An arginine beside a proline, near the start of a helix, marked one end of the modelled binding site on the copper chaperone CopZ from Bacteroidota. The site continued along the helix and onto a neighboring strand and loop. The binder was a nanobody (VHH), numbered here sequentially along its chain.

Target sequence: MTTVEIFKTNVCEPRTGQRLIKKLLRHYPEARINFDLEDCDRVLRVEGRLLSSEQIAATLQNEGFECEVLN

Starting nanobody: QVQLQESGGGLVQAGGSLRLSCAASEHSSNLYGMGWFRQAPGKEREFVAAIDLIDGSTYYADSVKGRFTISRDNAKRTQYLQMSSLKPEDTAVYYCAASLFDQSLSNEDYYLYWGQGTQVTVSS

Here is the predicted structure of the unmutated complex.
């Protein structure tokens, strides 16, 4: 079953966003992942199977970025 | 890693046509945009055209609108820039690029992968 996880972040630069997408793809190689960096919440959207919100958030937090689930 | 390889550049007379090709070394499901940029001697690199790979929308710089057409062949992992009614001011090195974003495709900072460039020279 495919799910969608949405996160608020503080990722500002497109080069940073592309690097983080590549890191997430190593964990979830079949996922569809994108940032909306022009959104006020700089939303990260991850669509895939067997997603862990905690693991996705930790991936960004370990790189020094804020990342929290949006309800 | 995605690698981009351009071809189709060359010398053409004003009013003529050229088709540039850009082939990707492998396909990625997270490539959301592809584009062309160009740089003339002594000038900054500028946006030419882009295609959104999700919905097929195309975007063009004002200077090429109506003369250039961007398209793609998903089966061959290739995109094309058809250039018509060429002018001497179109002379430049043309770069193919690919983006992990489906937004701001006219902004070169949104492109992660870049080709080596192909020279287009338009003589009068």
């Amino acid at each position: 079953m495919t799910t969608v996880e949405i996160f608020k972040t503080n990722v500002c630069e497109p080069r940073t966003g592309q690097r983080l997408i590549k890191k997430l793809l190593r964990h979830y190689p079949e996922a569809r992942i994108n940032f909306d960096l022009e959104d006020c919440d700089r939303v990260l959207r991850v669509e895939g199977r067997l997603l862990s919100s905690e693991q996705i958030a930790a991936t960004l937090q370990n790189e020094g970025f804020e990342c929290e689930v949006l309800n | 890693q995605v690698q981009l390889q351009e071809s189709g550049g060359g010398l053409v007379q004003a009013g003529g046509s050229l088709r540039l090709s850009c082939a990707a070394s492998e396909h990625s499901s997270n490539l959301y945009g592809m584009g062309w940029f160009r740089q003339a001697p002594g000038k900054e690199r500028e946006f030419v055209a882009a295609i959104d790979l999700i919905d097929g929308s195309t975007y063009y710089a004002d200077s090429v609108k109506g003369r250039f057409t961007i398209s793609r062949d998903n089966a061959k992992r290739t995109q094309y820039l058809q250039m018509s009614s060429l002018k001497p001011e179109d002379t430049a090195v043309y770069y193919c690029a690919a983006s992990l974003f489906d937004q701001s495709l006219s902004n070169e900072d949104y492109y992660l992968y870049w080709g080596q460039g192909t020279q287009v020279t338009v003589s009068s």

All structures were predicted, and every outcome came from comparing computed interfaces rather than from measurement.

Initially, the binder's CDR1 met the target strand, with N30 hydrogen bonding to the backbone of A31 and I33, and Y32 lying against N34. In CDR3, L100, F101, Y110 and L112 covered the target helix around P14, Q18 and I21, while D109, Q103 and S104 made polar contacts with target R15, D36 and E38, respectively. Each candidate carried replacements in the binder and was compared with the template, the best design up to that point.

The first candidate combined S99V, F101D and Q103F and ranked lower. It could not be placed reliably on the target. The replacements removed a ring resting against target P14, Q18 and L37 and an amide bonded to D36, but their effects could not be separated.

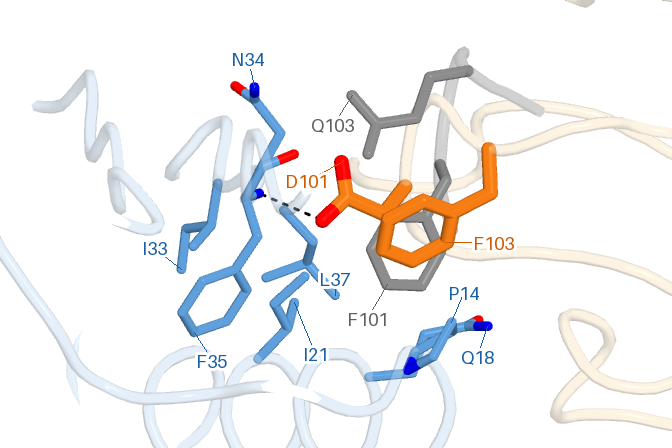
F101D and Q103F near target P14, Q18 and L37, with old side chains in gray, new ones in orange and target residues in blue. In every panel, a dashed line is a polar contact in that particular model; only those that persist from model to model count as bonds in the text.

D109E left the ranking essentially unchanged and was not retained. The longer acid gave up the salt bridge to target R15 and made a backbone hydrogen bond with Q18, while binder Q103 lost its bond to D36. That particular salt bridge therefore seemed dispensable here.

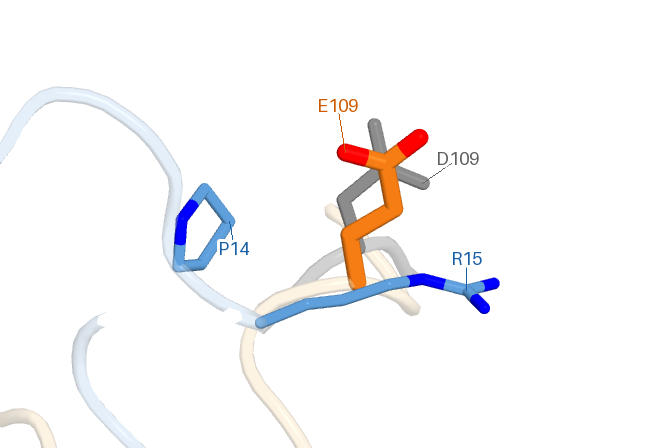
D109E with target P14 and R15.

S99R was computed to be unfavorable. This CDR3 serine had no persistent target contact, yet arginine left the binding mode uncertain. The contacts did not explain this, although a bulky cation might have disturbed the loop.

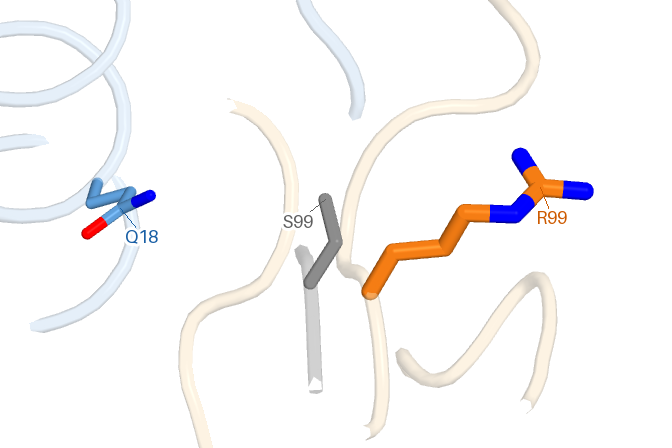
S99R with target Q18.

With Q103K, the candidate ranked lower and had no dependable pose. Glutamine had hydrogen bonded to target D36 and the L37 backbone. Lysine might have been expected to suit the acidic D36 and E38, but positive charge alone appeared insufficient.

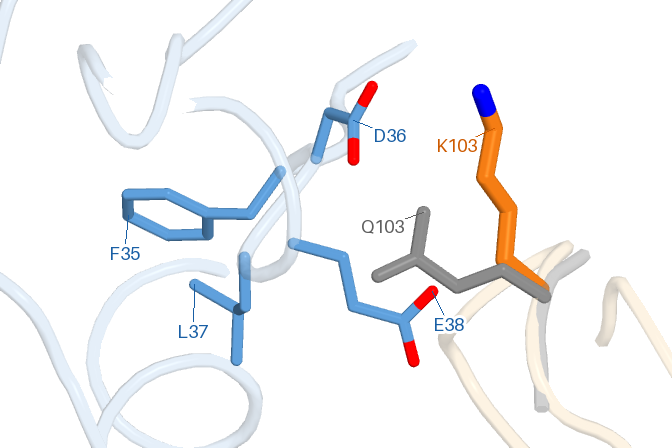
Q103K laid onto the template's pose, near target D36, L37 and E38.

D109W also ranked lower. A large neutral ring replaced the acid paired with target R15, and no reliable complex emerged. Given the tolerance of glutamate, the position appeared to prefer a negative charge.

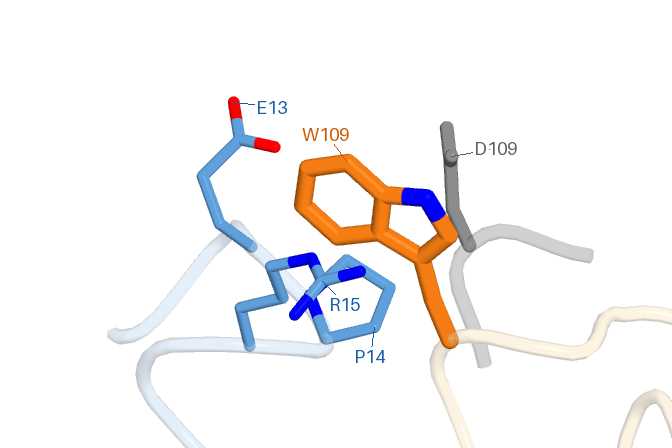
D109W near target E13, P14 and R15.

F101M made no appreciable difference, and the template stayed. Methionine kept contact with target Q18 and L37 and exchanged P14 for F35. Nearby, binder D102 gained a hydrogen bond to N34, while N30 lost its bond to the A31 backbone. A flexible hydrophobic side chain could apparently stand in for the ring.

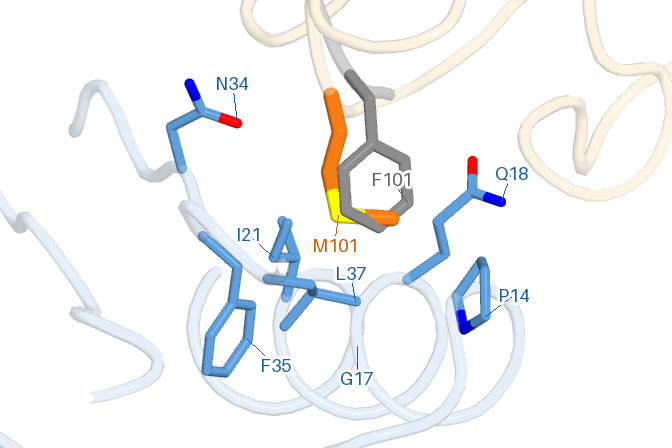
F101M among target P14, Q18, F35 and L37.

D102W was computed to be strongly favorable and became the template. Aspartate had only grazed target N34, whereas tryptophan lay against both N34 and D36. Binder Y32 gained a hydrogen bond to N34, although L112 lost its backbone bond to Q18. The indole probably supplied a broad surface over the strand, and losing an acid near D36 may have relieved repulsion.

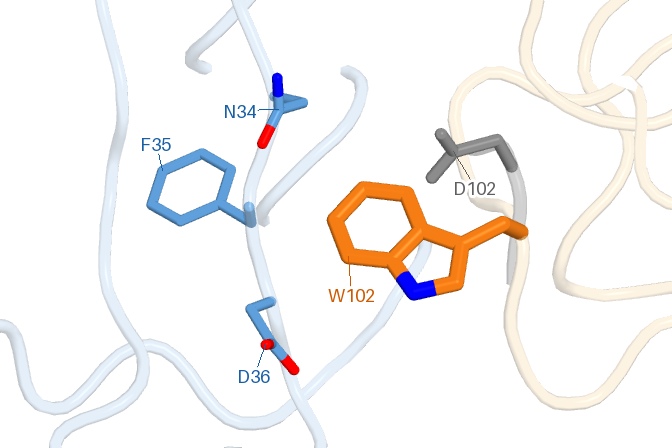
D102W with target N34, F35 and D36.

On this template, D109T ranked far lower. Aspartate had provided the salt bridge to target R15 and, by now, a backbone hydrogen bond with Q18. The pose became uncertain with threonine, suggesting that a small polar group was no substitute for an acid.

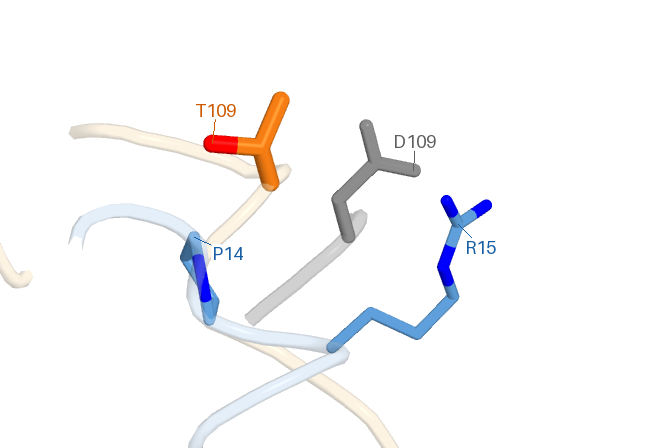
D109T with target P14 and R15.

W102P proved strongly unfavorable in the computation, which gave no trustworthy placement. Proline removed the indole from target N34 and D36, and its constrained backbone may also have distorted CDR3.

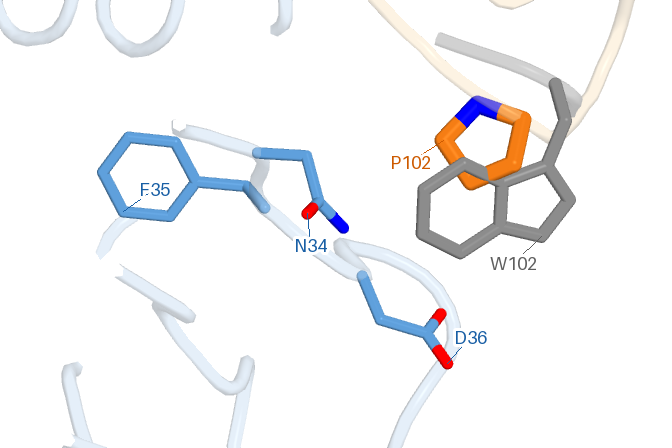
W102P near target N34 and D36.

Together, S29D, F101N and Q103W ranked far lower, without a settled pose. In CDR1, S29 had contacted target R32; F101 had lain against the helix and L37; and Q103 had bonded to the region from D36 to E38. No single replacement could be blamed.

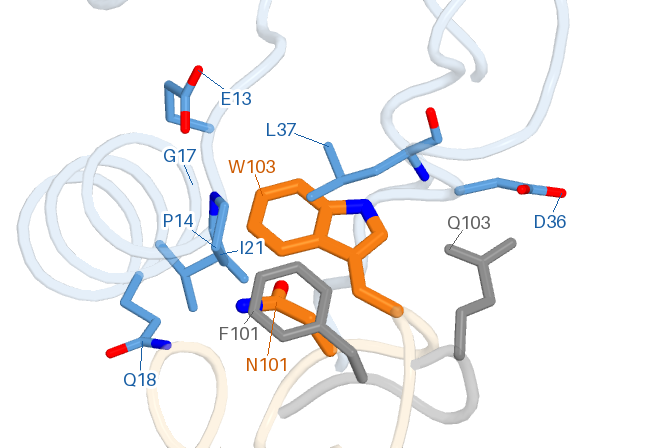
Q103W and F101N laid onto the template's pose, near target P14, Q18, D36 and L37.

A much lower ranking followed W102H. Histidine made no lasting contact with the target, binder Y32 lost its hydrogen bond to N34, and F101 lost contact with G17. The smaller, more polar ring was presumably unable to cover N34 and D36 as tryptophan did.

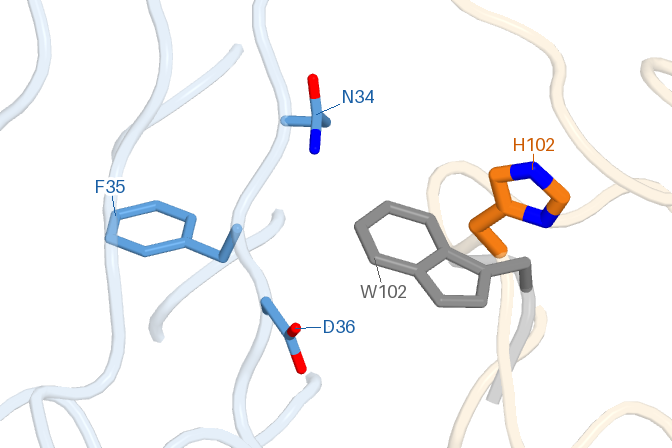
W102H near target N34 and D36.

L112N was computed to be highly unfavorable. Leucine had rested against target Q18, and with asparagine the complex could not be modelled with confidence. A polar amide may have been poorly suited to lying against the helix.

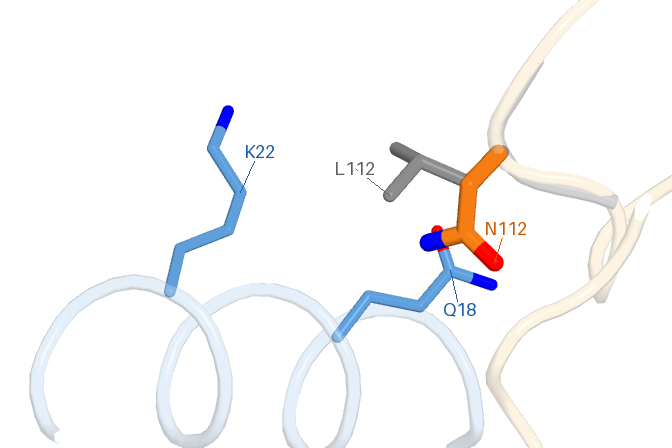
L112N laid onto the template's pose, near target Q18 and K22.

The N30F candidate ranked far below the template and lacked a reliable binding mode. Asparagine had hydrogen bonded to the backbone of target A31 and I33. A phenyl ring cannot make such bonds, which probably deprived CDR1 of an anchor.

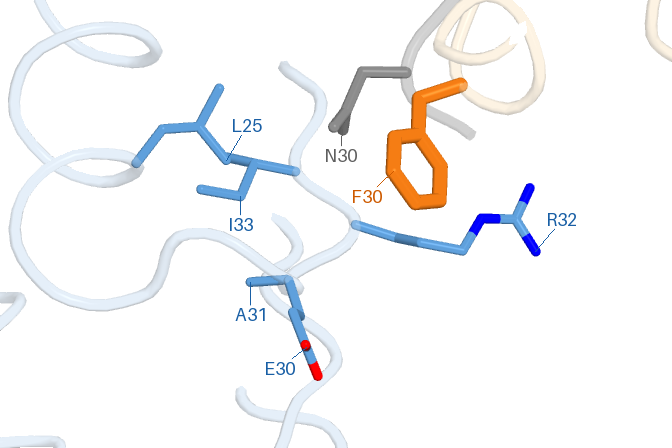
N30F laid onto the template's pose, near target A31, R32 and I33.

F101Y ranked higher and was carried forward. Tyrosine preserved the contacts with target P14, Q18 and L37, though not G17, and added hydrogen bonds to the backbone of P14 and Q18. Its hydroxyl likely supplied a polar link to the helix without sacrificing the nonpolar surface that phenylalanine and methionine had offered.

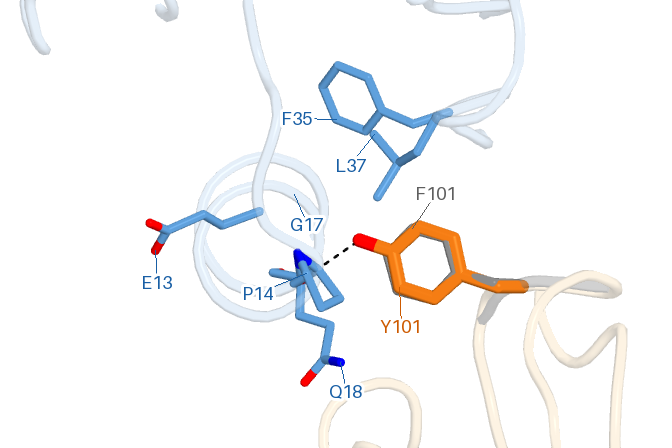
F101Y among target P14, Q18 and L37.

The combination of Q103Y, S104G and L112A was computed to be favorable and became the template. Y103 gave up the hydrogen bond to target D36 but bonded to the backbone of F35 and L37 and lay along D36, L37 and E38. G104 lost the serine's bond to E38. A112 still touched Q18 and made backbone hydrogen bonds with Q18 and K22, perhaps because its smaller size allowed a closer approach. Binder D109 and Y113 gained packing against R15 and K22, respectively, while Y110 left L37. The gain could be assigned only to the set.

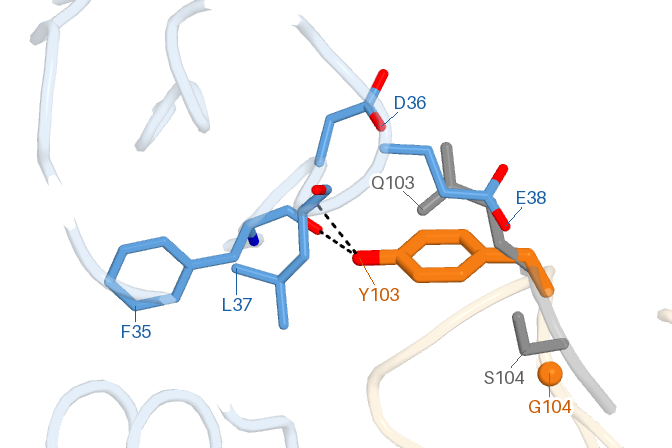
Q103Y and S104G near target F35, D36, L37 and E38.

Y32P ranked much lower. Tyrosine had both touched and hydrogen bonded to target N34, whereas proline made no consistent contact. Binder N30 also lost its bond to the I33 backbone, suggesting that the disturbance spread along CDR1.

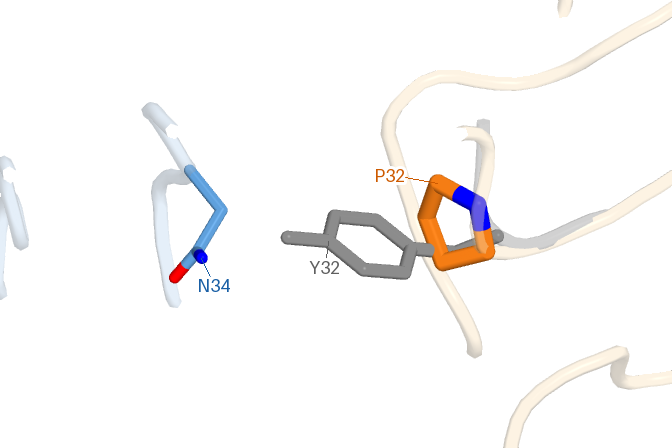
Y32P with target N34.

Combining N30R, Y103F and Y111I was strongly unfavorable by computation and left the pose unresolved. The replacements removed the amide bonded to the target strand and the hydroxyl of Y103, and altered a residue whose backbone bonded to Q18. Lost hydrogen bonds were a plausible cause, but no replacement was tested separately.

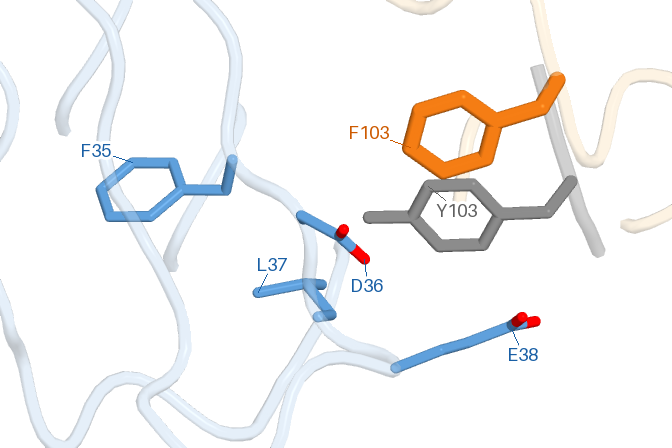
Y103F near target F35, D36, L37 and E38.

The candidate with D109E, A112F and Y113D ranked lower. E109 kept the salt bridge to target R15 but lost the backbone bond with Q18. F112 touched Q18 without alanine's backbone bonds to Q18 and K22, and D113 hardly reached K22 despite its opposite charge. The set appeared to loosen the fit of CDR3 against the helix.

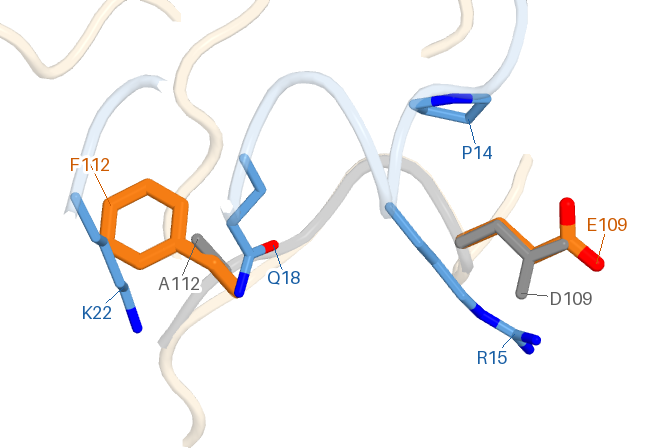
D109E and A112F near target R15, Q18 and K22.

The best design overall carried F101Y, D102W, Q103Y, S104G and L112A. It ranked far higher than the starting nanobody, and its interface was predicted with confidence.

Final nanobody: QVQLQESGGGLVQAGGSLRLSCAASEHSSNLYGMGWFRQAPGKEREFVAAIDLIDGSTYYADSVKGRFTISRDNAKRTQYLQMSSLKPEDTAVYYCAASLYWYGLSNEDYYAYWGQGTQVTVSS

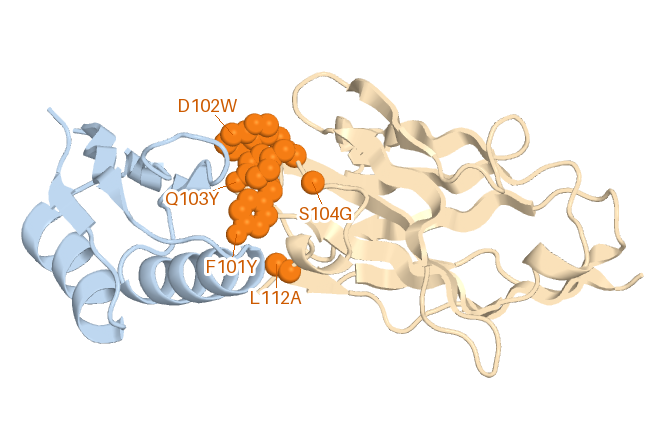
The final complex, with the target in pale blue, the binder in pale orange and side chains differing from the start as orange spheres.

Overall, the predictions favored an aromatic stretch in CDR3 spanning the target's helix and strand. The clearest gain came from tryptophan at binder position 102, covering target N34 and D36. Position 101 suited a largely hydrophobic side chain against P14, Q18 and L37, preferably tyrosine, which also bonded to the backbone. Tyrosine at 103 along D36 to E38, glycine at 104 and alanine at 112 were supported as a group. Around this core, the models favored an acid at 109 near target R15, with N30 and Y32 of CDR1 hydrogen bonding to the strand region; L100, Y110, Y111 and Y113 completed the contact with the helix. They argued against proline at 32 or 102, histidine at 102, phenylalanine at 30, arginine at 99, lysine at 103, asparagine at 112, and the loss of the negative charge at 109.